The target is a putative ATP-dependent zinc protease domain-containing protein from unclassified Gammaproteobacteria.

Target sequence: MSPAARVADRLLIGEVERVNITPPGQSFMARIDTGAAGTSIHASNIVTFERDGRDWVRFQIIHPSMPAAMIIERPLARTVLIKRAGSETRERRLVVKMTVSLGALSEQIDVSLSERATMTYPVLIGRNFLRNLAIVDVSQRLIAQ

Starting minibinder: GERRVPLTPAILEKLSPDIQAEVREFLARHKGVVEVAPPRSDGDIELEFSRDDQGRPRLTIYHPNFEALLAQ

Every structure and every change in binding described here is a prediction, not a measurement.

Gain, loss or no change from D44E/I45M in the binder? A large predicted loss, with no reliable bound structure. In the parent (the best design so far), both residues lie in strand 3. D44 forms a salt bridge with target R84, packs against I82 and R84, and hydrogen-bonds to the A85 backbone, while I45 pairs backbone to backbone with target K83. Glutamate keeps the charge but may reach too far, though methionine could also be responsible.

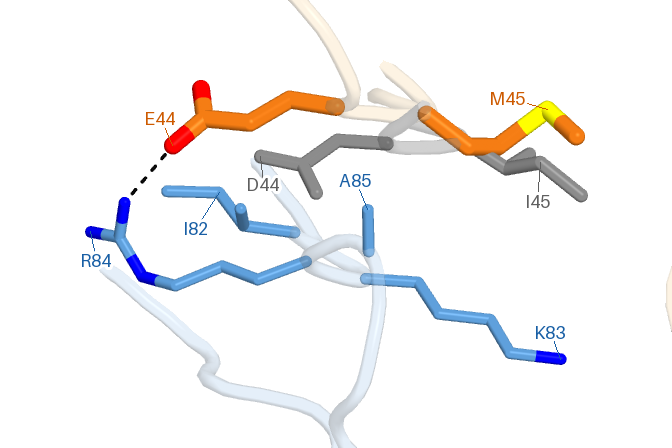
D44E/I45M beside target I82, K83, R84 and A85, with old side chains gray, new ones orange and target residues blue. Dashes in these pictures mark polar contacts in a single prediction; some don't hold up in repeat predictions, and the text doesn't count them.

Evaluate D18S/E22Q/I45K/F49Y: better binder, worse binder, or equivalent? Much worse, by prediction, and its placement is uncertain. In the parent's helix 2, D18 forms salt bridges with target K83 and R90, and E22 with R90. Neutralizing both while adding a lysine near K83 plausibly spoils the charge match. The effect of changing F49, which rests on target T79 and L81, cannot be separated out.

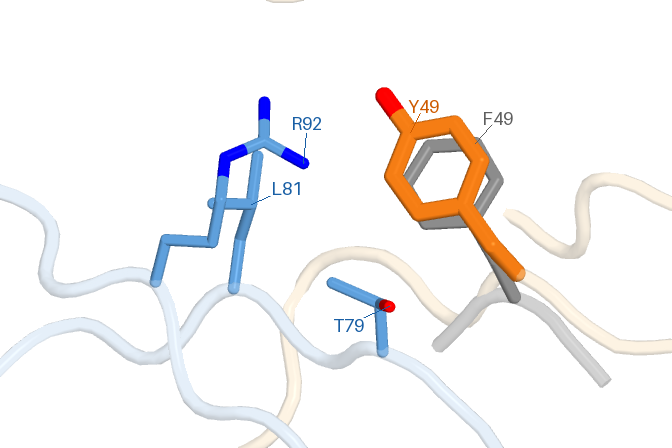
F49Y with target T79, L81 and R92.

Should I19T/D44K/L47I/F49L be considered a downgrade from the parent? Yes, a steep predicted downgrade, with no dependable pose. Lysine replaces the acid facing target R84, which should turn attraction into repulsion. The candidate also alters L47, whose backbone pairs with target L81, the ring at 49, and I19, which grazes target R90.

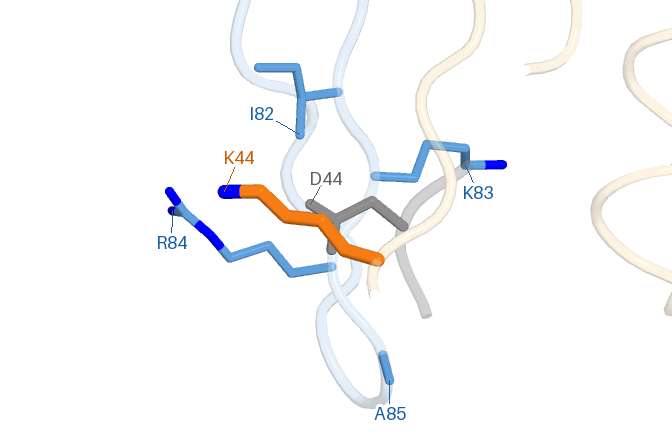
D44K with target I82, K83, R84 and A85.

Is E22Y/R40F/I45D/F49Q a gain, a loss or no change? A large computed loss, leaving the binding mode unresolved. The binder's loop residue R40 no longer sets a positive charge near target R78. However, the acid at 22 and the ring at 49 are gone, and aspartate is a poor strand former at 45, any of which might outweigh that relief.

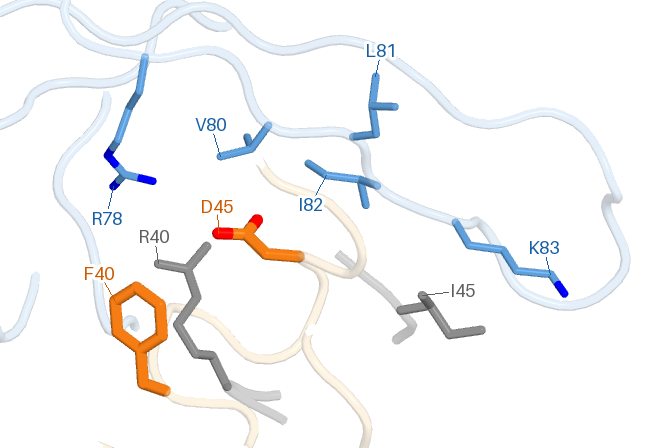
R40F/I45D with target R78, V80, L81, I82 and K83.

Evaluate D18K/D44E/L47P/E48S: better, worse or equivalent? Predicted to be far worse, without a trustworthy complex. Proline lacks the amide hydrogen used in strand pairing, a likely problem opposite target L81. The candidate also reverses the charge at 18 and removes the salt bridge from E48 to target R78.

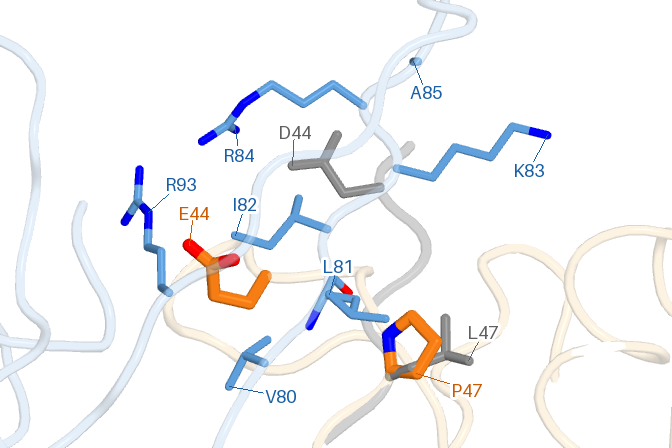
D44E/L47P laid onto the parent's pose, with target V80 through A85 and R93.

Would E22D/E48D count as a downgrade? No, a predicted upgrade, and it becomes the parent. Both acids shorten yet keep their salt bridges, D22 with target R90 and D48 with target R78. Packing against those arginines recedes, while D48 still touches V80. Shorter side chains may cost less flexibility on binding, but neither mutation is tested alone.

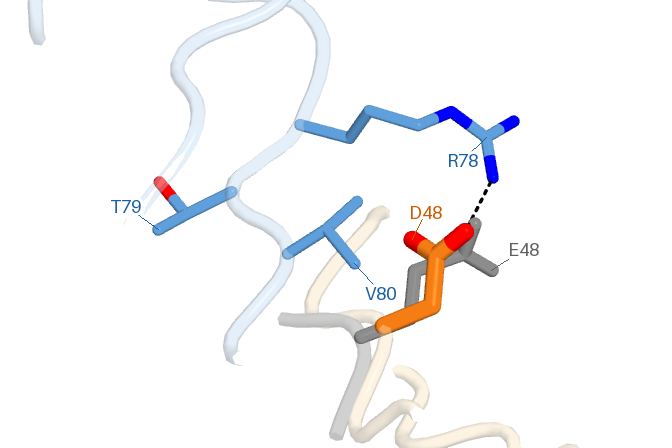
E48D with target R78, T79 and V80.

Gain, loss or no change from A28R/D42G/I45T/F49Y? A predicted gain, and these mutations are carried forward too. T45 keeps the backbone bond to target K83 but sheds isoleucine's packing there, and binder S16 now hydrogen-bonds to K83. Y49, like phenylalanine, pairs with target T79 and packs on L81. Positions 28 and 42 make no lasting target contact, so any contribution from them is presumably indirect. No one mutation can take the credit.

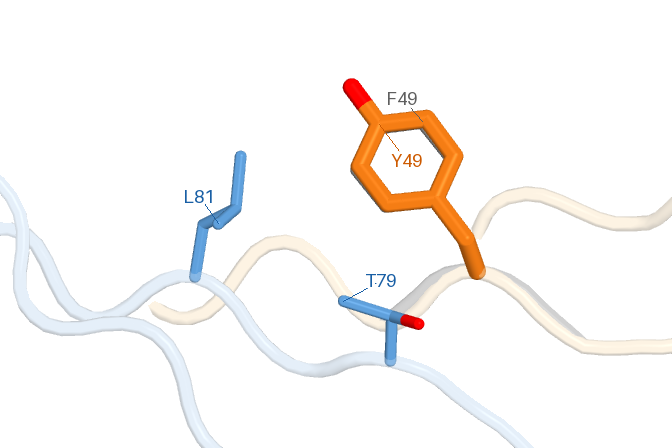
F49Y with target T79 and L81.

Evaluate D18V/R40P/L47R/Y49W against this new parent: better, worse or equivalent? Far worse in the prediction, with no settled pose. Valine cannot replace the salt bridges from D18 to target K83 and R90, and R47 brings positive charge toward an already basic surface. Proline in the loop and a bulkier ring against target L81 may add strain.

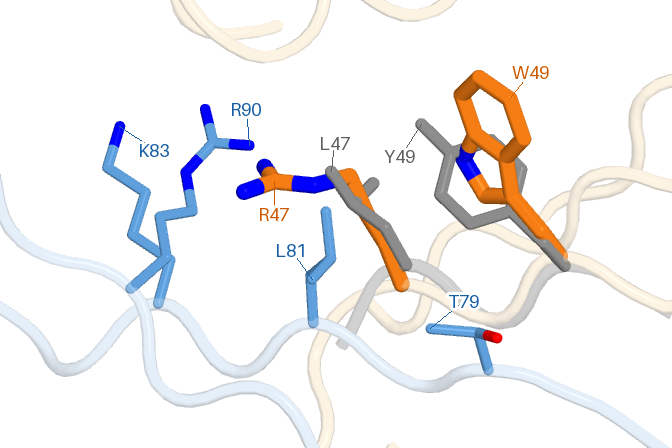
L47R/Y49W laid onto the parent's pose, with target T79, L81, K83 and R90.

Is R40E/E46I/S50G/E67D a step down from the parent? Yes, a predicted downgrade. E46 rested on target V80, whereas I46 packs on I82 and K83 and pairs with the L81 backbone. Binder D44 now pairs with K83 and T45 touches V80, suggesting that the strand has slipped. Binder S41 gains a hydrogen bond to target R127, but D18 loses its salt bridges and S16 its bond to K83. G50 only grazes target A77 and R78, E40 brushes target A37, and position 67 stays off the interface.

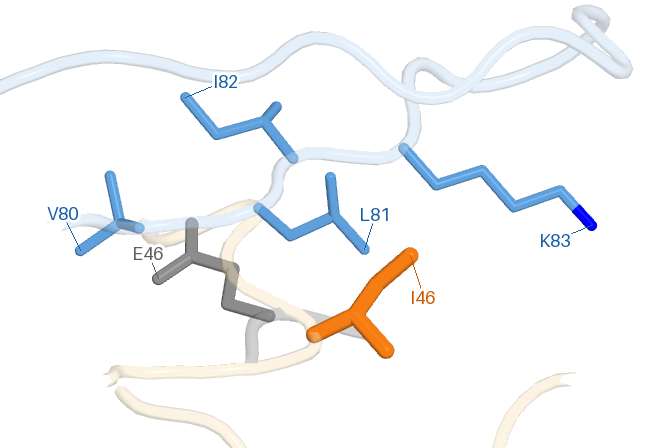
E46I with target V80, L81, I82 and K83.

Does R40E/T60I bring a gain, a loss or no change? A predicted loss. Neither position 40 nor binder R58 now holds a positive charge near target R78, but E40 forms no salt bridge and merely brushes target A37. Position 60, in strand 4, has no stable target contact either way. The contacts do not explain the loss.

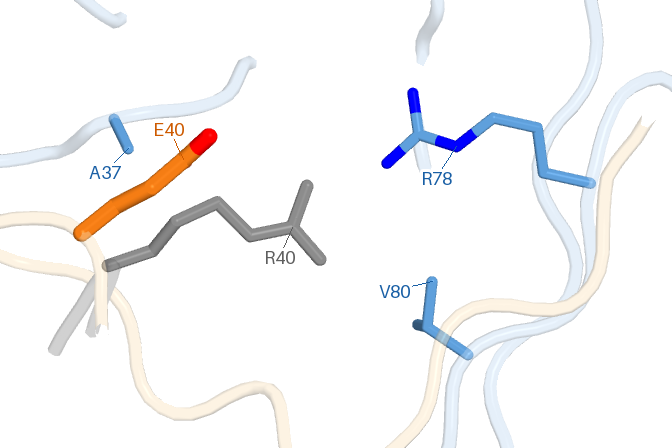
R40E with target A37, R78 and V80.

Evaluate I19V/D48L: better binder, worse binder, or equivalent? A much worse binder, as modelled, and the pose moves. L48 still touches target R78 but gives up the salt bridge and the packing on V80. Position 19 switches from target K83 to L81, and S16 loses its hydrogen bond. The acid at 48 may help hold the binder in place, though valine could share the blame.

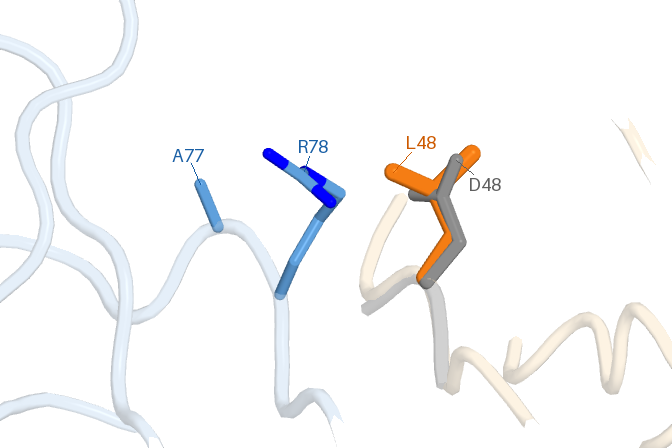
D48L with target A77 and R78, the parent laid onto the new pose.

Should L12F/R29L/T45I/Y49F be considered a downgrade? Yes, binding is predicted to weaken. Restoring I45 and F49 preserves the backbone bonds to target K83 and T79, and F49 even adds packing on T79. Helix positions 12 and 29 make no persistent target contact. The contacts offer no explanation, and an effect on the binder's own fold is possible.

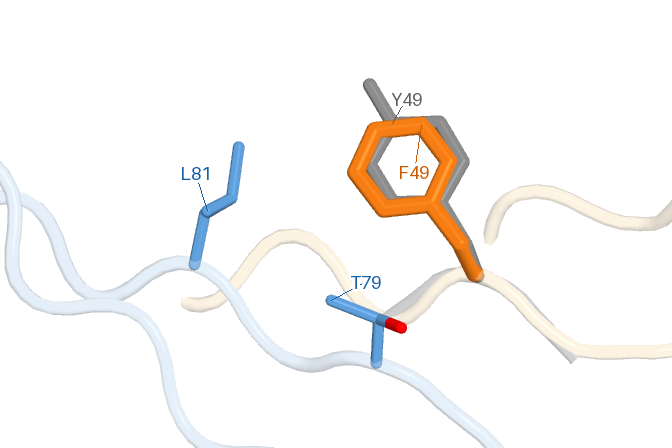
Y49F with target T79 and L81.

Gain, loss or no change from D18Y/G43S/D44E/Y49L? A large predicted loss, with no credible docking. The candidate removes the charge facing target K83 and R90, lengthens the acid facing R84, and takes the ring off L81. It also replaces a flexible loop glycine that has no steady target contact. D44E again accompanies a collapse, but never appears alone.

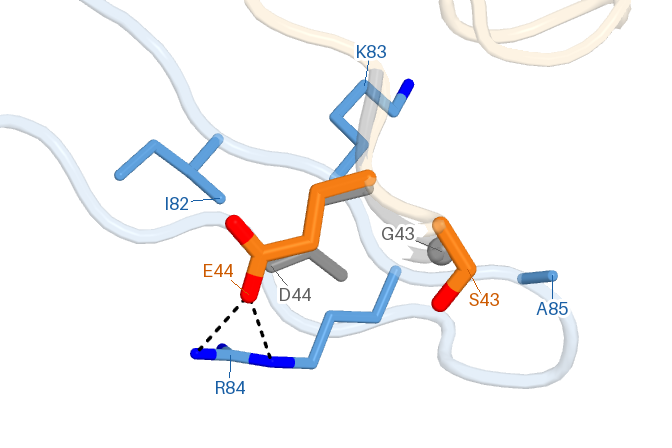
G43S/D44E with target I82, K83, R84 and A85.

Evaluate R40L/R58E: better, worse or equivalent? Predicted to be worse. Both binder arginines near target R78 are gone, yet L40 only skims target R127 and E58 finds no stable partner. Binder E46 moves from target V80 to I82. Removing like charges again fails to help, perhaps because these arginines support the binder's own structure.

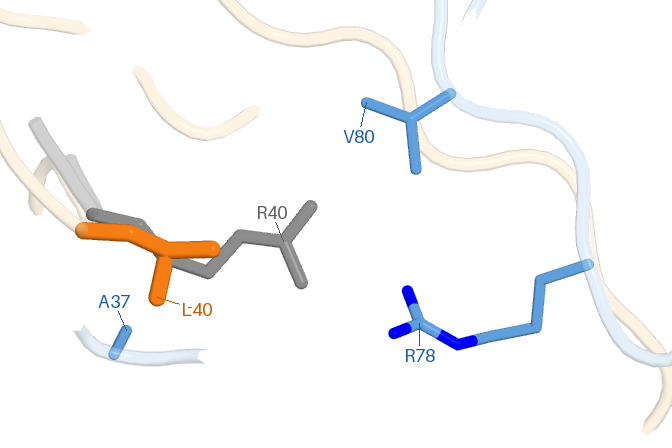
R40L with target A37, R78 and V80.

Is E46K/S50A a downgrade? No, essentially a lateral move in predicted binding, and the parent stays. K46 keeps the packing on target V80 and adds I82, while A50 rests on target R78 as serine did. Binder D48 loses its packing on R78, and R58 no longer sits close to it. The tolerated charge reversal suggests that position 46 contributes mainly through the hydrocarbon part of its side chain.

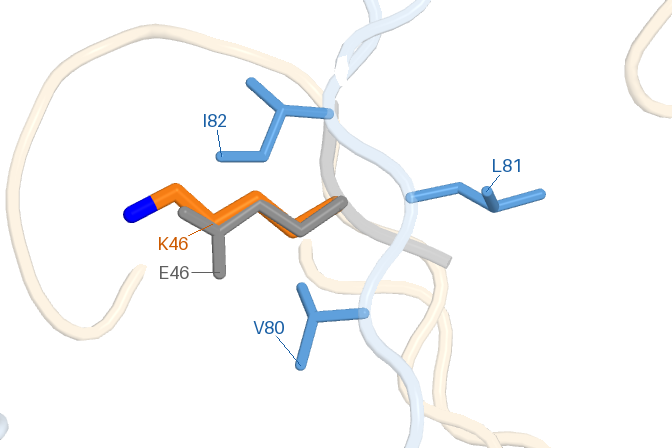
E46K with target V80, L81 and I82.

Gain, loss or no change from E46R/D48I? A large predicted loss, and no convincing pose emerges. Isoleucine cannot form the salt bridge that D48 makes with target R78. Since position 46 accepts lysine over target V80, the missing acid at 48 is the likelier cause, although arginine is not cleared.

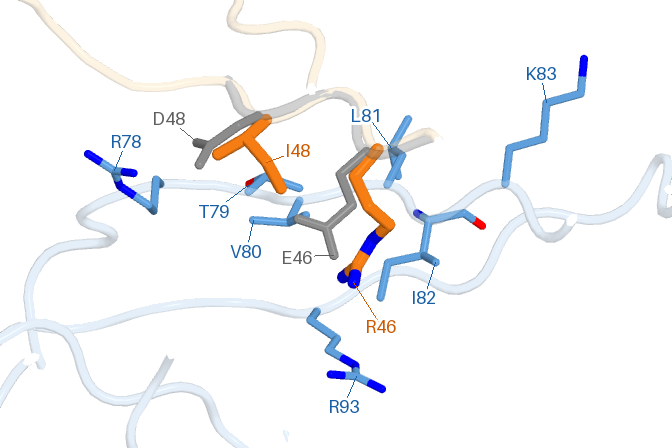
E46R/D48I laid onto the parent's pose, with target R78 through K83 and R93.

Evaluate D48E/Y49R: better binder, worse binder, or equivalent? Computed to be far worse. E48 keeps the salt bridge to target R78 and the packing on R78 and V80. R49 keeps the backbone bond to target T79 but loses the packing on L81. Elsewhere, binder E46 gains contact with target I82 and R58 draws away from R78. Losing the ring from a hydrophobic patch probably matters most, though the longer acid may contribute.

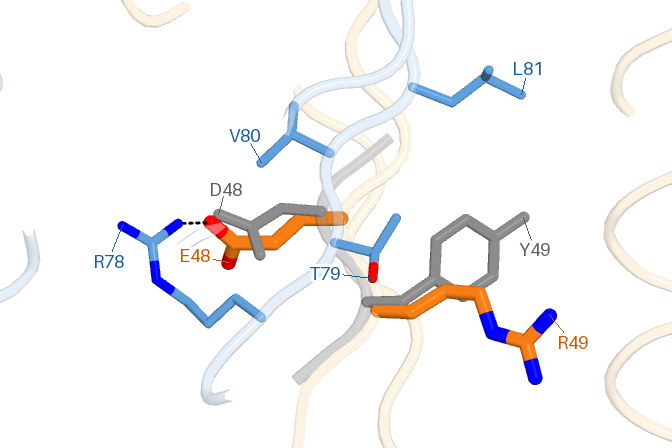
D48E/Y49R with target R78, T79, V80 and L81.

Should D22E/G43W/E46Y/D48Q be considered a downgrade? Yes, a severe one by prediction, with no well-defined complex. Glutamine removes the charge facing target R78, while bulky rings enter the loop and the site over target V80. E22 reaches target R90 in the starting design, so it seems the least likely culprit.

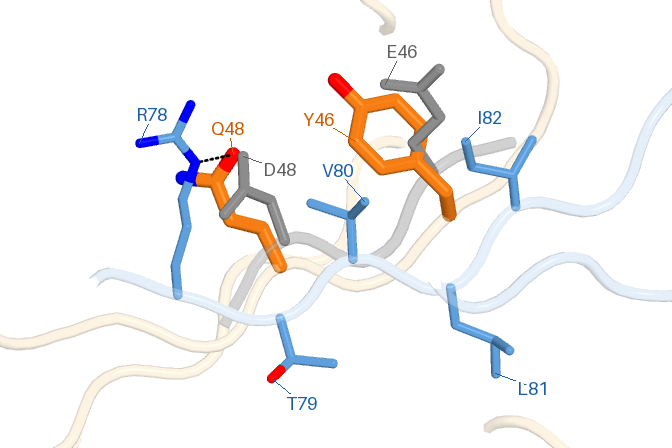
E46Y/D48Q with target R78, T79, V80, L81 and I82.

The best design overall carries E22D/A28R/D42G/I45T/E48D/F49Y. It is predicted to bind far better than the starting design, with a confidently modelled interface.

Final sequence: GERRVPLTPAILEKLSPDIQADVREFLRRHKGVVEVAPPRSGGDTELDYSRDDQGRPRLTIYHPNFEALLAQ

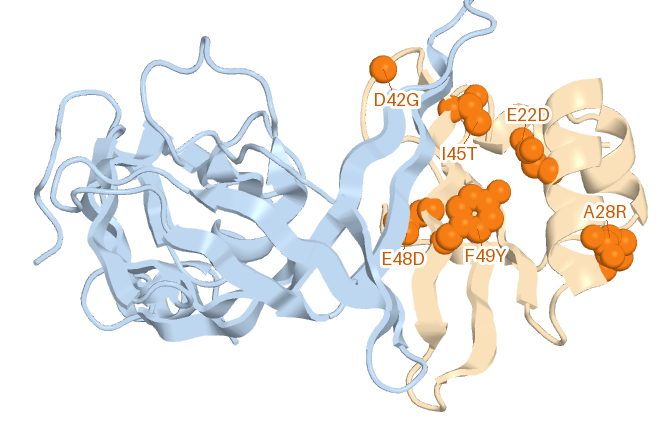
The final complex, with the target pale blue, the binder pale orange and side chains that differ from the start shown as orange spheres.

The predictions favor a binder that pairs a strand with the target's strand and meets the surrounding positive charges with acids. Binder positions 45, 47 and 49 supply the backbone bonds to target K83, L81 and T79, and the preferred design has threonine, leucine and tyrosine there. Position 49 appears to need a ring of tyrosine or phenylalanine size over L81.

Aspartate is favored at binder position 18 for target K83 and R90, at 22 for R90, at 44 for R84, and at 48 for R78. Binder S16 and I19 add a hydrogen bond and packing at K83. Position 46 accepts glutamate or lysine over target V80, and position 50 accepts serine or alanine against R78.

The predictions argue against removing or reversing those aspartates, putting proline in the paired strand, or giving up the ring at 49. They also show no benefit from replacing binder R40 or R58 just because they lie near target R78. Since every candidate combines mutations, these preferences are inferences from combinations.